Researcher: The target is a DUF6683 family protein from Halomonas desiderata, with this sequence: MASQFDELLRYNQMDPTDLADALTAYTVVMWLVANDRLDGQSDPARLKAVSEQIGPQFRAAPELRSLSPEQRAAEYERVAAMSLYGIAAYTAFEQKGDRSAKAELQAAAQESMQRVGWDLAALDITHRGFKPRR

The starting nanobody, numbered sequentially along its chain, is: EVQLQESGGGLVQAGGSLRLSCAASGSISKYGVLGWYRQAPGKQREVVAVILRVGFKNYVDSVKGRFTISRDNAKNTVYLQMNSLKPEDTAVYYCNVKKSLRSDDGEWGKGTLVTVSS

Modeller: All structures and binding outcomes here come from computation rather than measurement.

Researcher: Does mutating the binder's phenylalanine 56 to leucine and arginine 102 to tyrosine damage the interface?

Modeller: Yes, predicted binding suffers. CDR2 loses an aromatic ring and CDR3 a positive charge, but neither design is placed reliably on the target, so contacts cannot explain the drop. The starting design remains the template, the best so far, on which each variant is built.

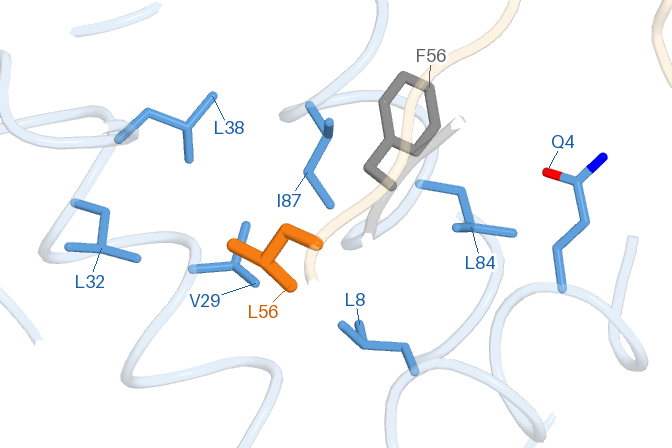
Phenylalanine 56 to leucine, with the old side chain gray, the new one orange, and target residues including Leu8, Leu84 and Ile87 blue. Only one of the repeated predictions is pictured each time, with dashes for its possible hydrogen bonds; the description keeps to bonds found in a majority of the models.

Researcher: Does the variant with valine 33 to arginine and serine 100 to aspartate lose affinity?

Modeller: Yes, it is expected to. It adds a positive charge to CDR1 and a negative one to CDR3, with no dependable model of what either meets. Both are dropped.

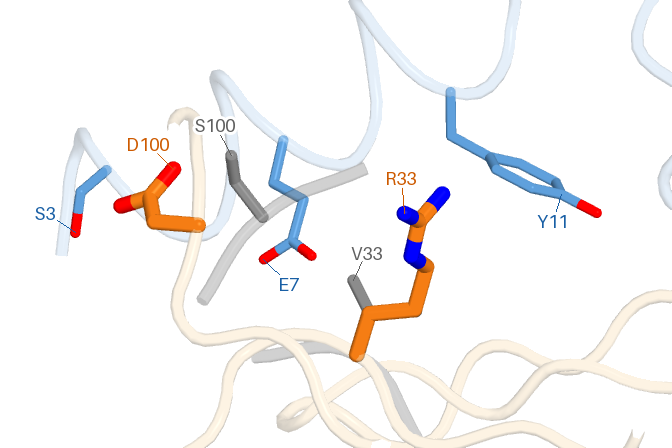
Valine 33 to arginine and serine 100 to aspartate, with target Ser3, Glu7 and Tyr11 and the old binder overlaid on the new pose.

Researcher: How does lysine 99 to arginine with leucine 101 to lysine rank against the template?

Modeller: Below it in predicted binding. One CDR3 mutation keeps a positive charge, while the other puts a charge in place of a hydrophobic side chain. The binding geometry is too uncertain to blame either.

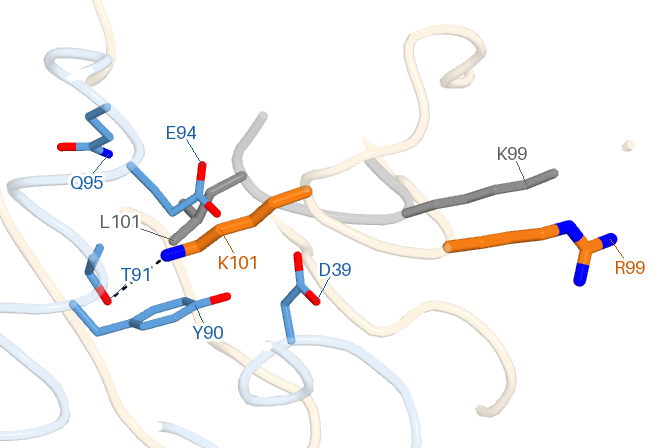
Lysine 99 to arginine and leucine 101 to lysine, with target Asp39, Tyr90 and Glu94.

Researcher: If we change glycine 55 to alanine and leucine 101 to asparagine, do we lose affinity?

Modeller: Yes, computed affinity falls. Alanine restricts the CDR2 backbone and asparagine makes CDR3 more polar, though without a trustworthy complex the cause stays open.

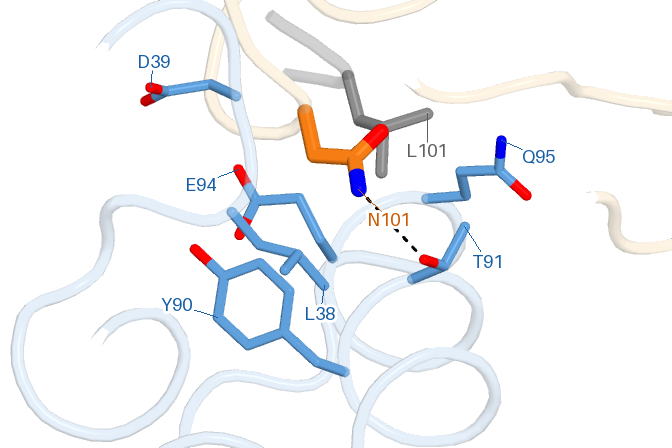
Leucine 101 to asparagine, with target Leu38, Asp39, Tyr90 and Thr91.

Researcher: Would arginine 53 to valine, phenylalanine 56 to asparagine and arginine 102 to phenylalanine disrupt binding?

Modeller: Yes, modelled binding weakens. The variant sheds positive charge from CDR2 and CDR3 and effectively moves an aromatic ring from one loop to the other. Where it sits on the target is unresolved.

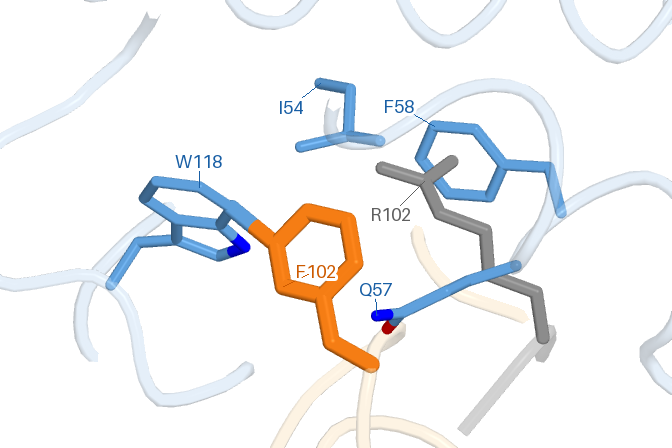
Arginine 102 to phenylalanine, with target Ile54, Phe58 and Trp118 and the old binder overlaid on the new pose.

Researcher: Is serine 29 to valine with valine 33 to serine better, worse or a tie?

Modeller: Worse, by prediction. A hydroxyl and a branched hydrophobic group trade places within CDR1, and there are no reliable contacts to interpret.

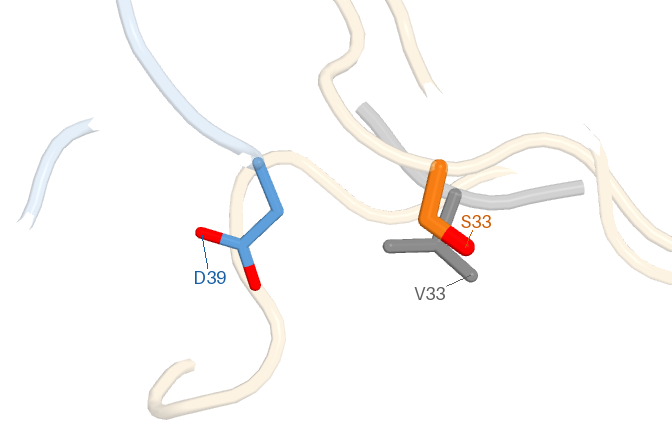
Valine 33 to serine, with target Asp39.

Researcher: Do glycine 32 to arginine, phenylalanine 56 to leucine and leucine 101 to lysine harm the interface?

Modeller: Yes, binding is expected to suffer. CDR1 and CDR3 gain positive charges and CDR2 loses a ring, but the placement is too doubtful to say which matters. The starting design is still the template.

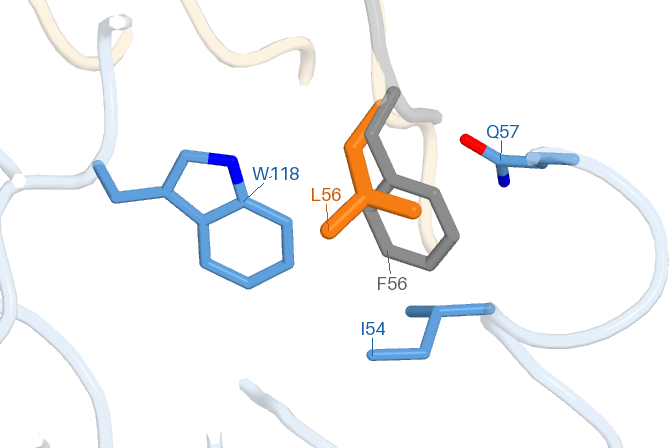
Phenylalanine 56 to leucine, with target Ile54, Gln57 and Trp118 and the old binder overlaid on the new pose.

Researcher: Does the variant with valine 50 to serine and valine 54 to leucine lose affinity?

Modeller: No, it gains predicted affinity and becomes the template. The binder now has a well-defined position. In CDR2, Leu54 rests against the target's Leu8, Asn12 and Leu32, and its backbone hydrogen-bonds to Asn12. Ser50 makes no consistent contact. Leucine's longer reach plausibly suits that largely hydrophobic patch, although the mutations come together and neither can take sole credit.

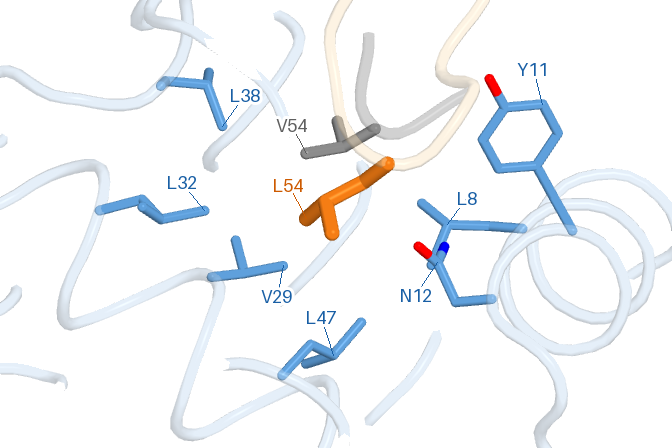
Valine 54 to leucine, with target Leu8, Tyr11, Asn12 and Leu32.

Researcher: Where does glycine 55 to arginine with lysine 57 to arginine rank?

Modeller: Far below the template in computed binding. In the template's CDR2, Gly55 grazes the target's Tyr11 and Lys57 forms a salt bridge with its Glu7. The variant has no clear docking position. Arginine preserves the charge at 57, so crowding or lost backbone freedom at 55 is a reasonable guess, but the salt bridge's geometry could also change.

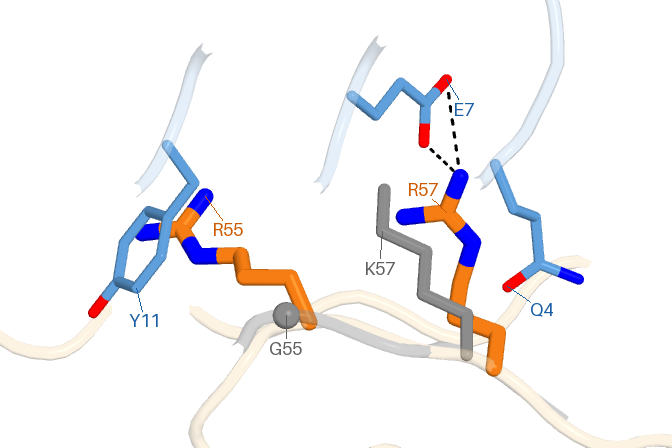
Glycine 55 to arginine and lysine 57 to arginine, with target Gln4, Glu7 and Tyr11.

Researcher: If we mutate phenylalanine 56 to tryptophan, serine 100 to tyrosine and leucine 101 to valine, does affinity fall?

Modeller: No, predicted affinity rises greatly, and all three enter the template. In CDR2, Phe56 lies against the target's Leu84 and Ile87, whereas the broader Trp56 covers Ile87, Ala88 and Thr91 on that helix. In CDR3, Ser100 only brushes the target's Asp39, while Tyr100 lies along its loop at Arg37, Leu38 and Gly40.

Val101 keeps leucine's packing with target Tyr90, Thr91 and Glu94 but gives up Asp39 and Gln95. It now touches Leu38, and a backbone-to-backbone hydrogen bond with that residue replaces its backbone bond to Asp39. The target's Asp39 instead packs with binder Leu52 and hydrogen-bonds with Arg53, which loses its bond to Arg37 and its packing against Leu38 and Gly40. Larger rings and a shorter side chain at 101 may together seat the target loop better between CDR2 and CDR3.

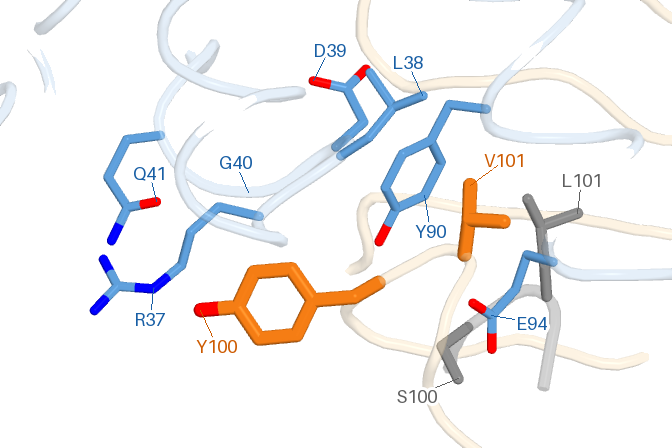
Serine 100 to tyrosine and leucine 101 to valine, with target Arg37, Leu38, Asp39, Tyr90 and Glu94.

Researcher: Would arginine 53 to leucine and arginine 102 to tyrosine disrupt binding?

Modeller: Yes, severely, according to the prediction. The template's Arg53 hydrogen-bonds to the target backbone at Asp39 and Gly40 and lies against Ser42 and Asp43. Its Arg102 forms a salt bridge with target Asp36, bonds to that residue's backbone and touches Glu94. The variant cannot be placed with confidence. This acidic loop probably favors positive hydrogen-bond donors, even though Arg102 sits near the target's like-charged Arg37.

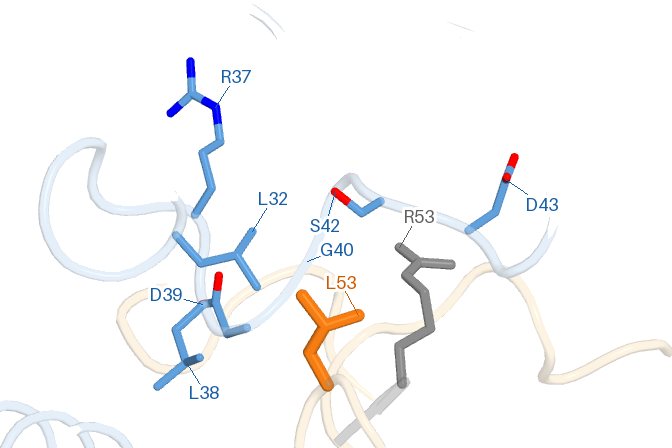
Arginine 53 to leucine, with target Asp39, Gly40, Ser42 and Asp43.

Researcher: How would you tag serine 50 to valine with asparagine 58 to glycine: better, worse or tie?

Modeller: Better in modelled binding, so both CDR2 mutations are carried forward. The restored Val50 lightly touches target Thr91 and Gln95, where serine has no lasting contact, and Gly58 gives up asparagine's faint touch on Gln95. Elsewhere, framework Val47 gains packing with target Gln95 and Leu54 with Ile87, while Arg102 loses its salt bridge to Asp36. The benefit may come from a small resettling of the binder. It also suggests that serine at 50 is not essential to the earlier gain.

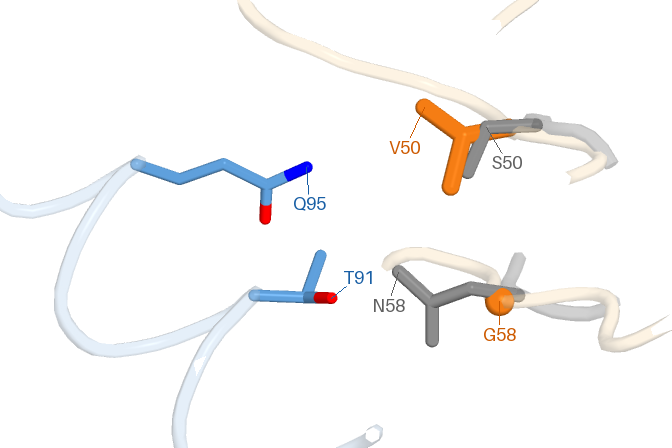
Serine 50 to valine and asparagine 58 to glycine, with target Thr91 and Gln95.

Researcher: Can you tell me whether glycine 55 to tyrosine, tyrosine 100 to arginine and valine 101 to glycine damage the interface?

Modeller: Yes, predicted binding suffers badly, and no reliable arrangement remains. Glycine removes the Val101 side chain that fits against target Leu38, Tyr90, Thr91 and Glu94. Arginine at 100 could be repelled by the target's Arg37, and tyrosine at 55 could crowd its Tyr11. Any of these might contribute.

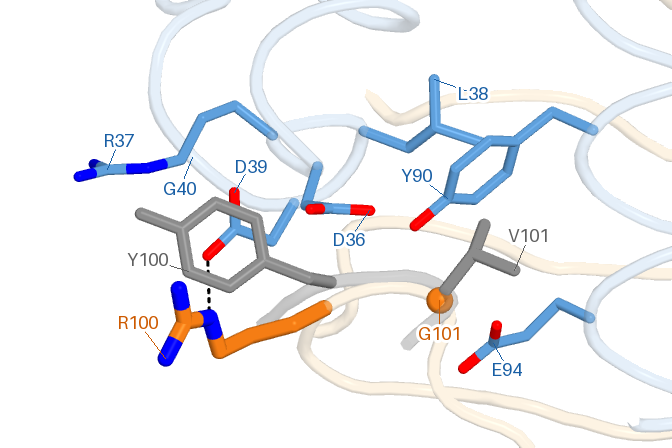
Tyrosine 100 to arginine and valine 101 to glycine, with target Arg37, Leu38, Tyr90 and Glu94.

Researcher: Does the variant with leucine 52 to proline, arginine 53 to aspartate and tyrosine 100 to lysine lose affinity?

Modeller: Yes, the expected loss is large. In the template, Leu52 leans on target Leu38 and Asp39, and Arg53 and Tyr100 hold the same loop. The variant's contacts are uncertain, but aspartate would bring negative charge toward target Asp39 and Asp43, proline may distort CDR2, and lysine lacks tyrosine's flat packing face.

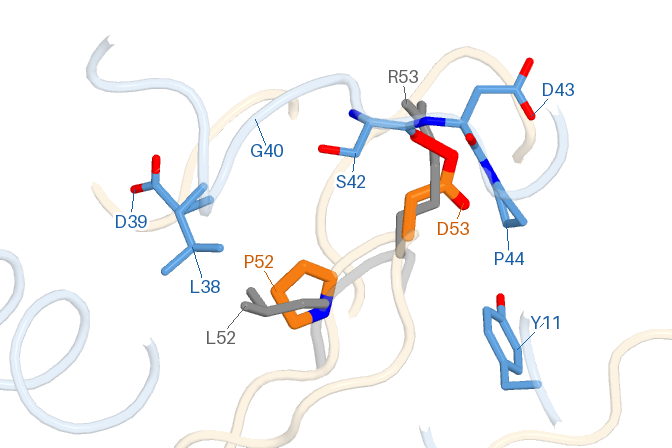
Leucine 52 to proline and arginine 53 to aspartate, with target Leu38, Asp39, Gly40 and Asp43.

Researcher: How should valine 101 to glycine with arginine 102 to lysine be ranked?

Modeller: Far below the template in predicted binding, with no settled position on the target. Glycine removes valine's packing and may loosen the backbone that pairs with target Leu38. Lysine keeps the charge but may not reproduce arginine's hydrogen bond to the backbone of target Asp36. The effects cannot be separated here.

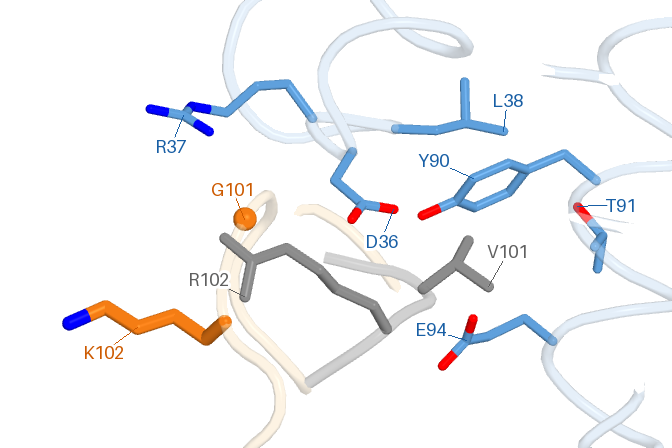
Valine 101 to glycine and arginine 102 to lysine, with target Asp36, Leu38 and Glu94 and the variant overlaid on the earlier design's pose.

Researcher: If we change glycine 55 to leucine and tyrosine 100 to histidine, do we lose affinity?

Modeller: Yes, computed affinity falls sharply, and the binder's placement becomes uncertain. Histidine's smaller ring may cover target Arg37, Leu38 and Gly40 less well, while leucine adds bulk where glycine just reaches Tyr11. Neither mutation is kept.

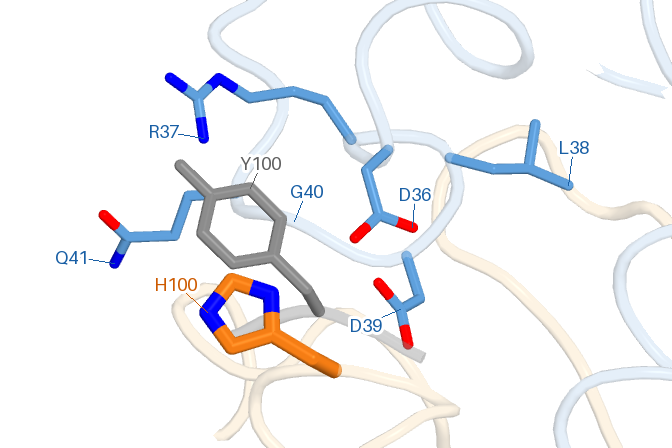
Tyrosine 100 to histidine, with target Arg37, Leu38, Asp39 and Gly40.

Researcher: Which design comes out best overall?

Modeller: The one carrying valine 54 to leucine, phenylalanine 56 to tryptophan, asparagine 58 to glycine, serine 100 to tyrosine and leucine 101 to valine. Its interface is confidently modelled, and its predicted binding is far better than the starting design's.

Its sequence is: EVQLQESGGGLVQAGGSLRLSCAASGSISKYGVLGWYRQAPGKQREVVAVILRLGWKGYVDSVKGRFTISRDNAKNTVYLQMNSLKPEDTAVYYCNVKKYVRSDDGEWGKGTLVTVSS

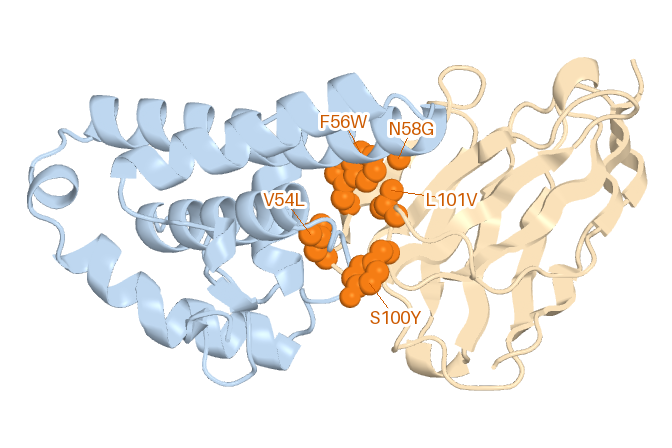
The final complex, with the target pale blue, the binder pale orange and side chains that differ from the start as orange spheres.

Researcher: What does this target want from a binder?

Modeller: The predictions favor gripping the target's loop from Asp36 to Asp43 while covering the neighboring helices. On the helices, they favor hydrophobic side chains: binder Leu54 against Leu8 and Ile87, a broad ring at 56 over Ile87, Ala88 and Thr91, and Val47 against Gln95. On the loop, they favor leucine at 52, tyrosine at 100 and a compact valine at 101, whose backbone pairs with Leu38. Arginines at 53 and 102 supply hydrogen bonds to that acidic loop's backbone.

They disfavor replacing those arginines, cutting 101 down to glycine, putting arginine, lysine or histidine at 100, and enlarging Gly55. Every variant combines mutations, so each of these single-position preferences is an inference.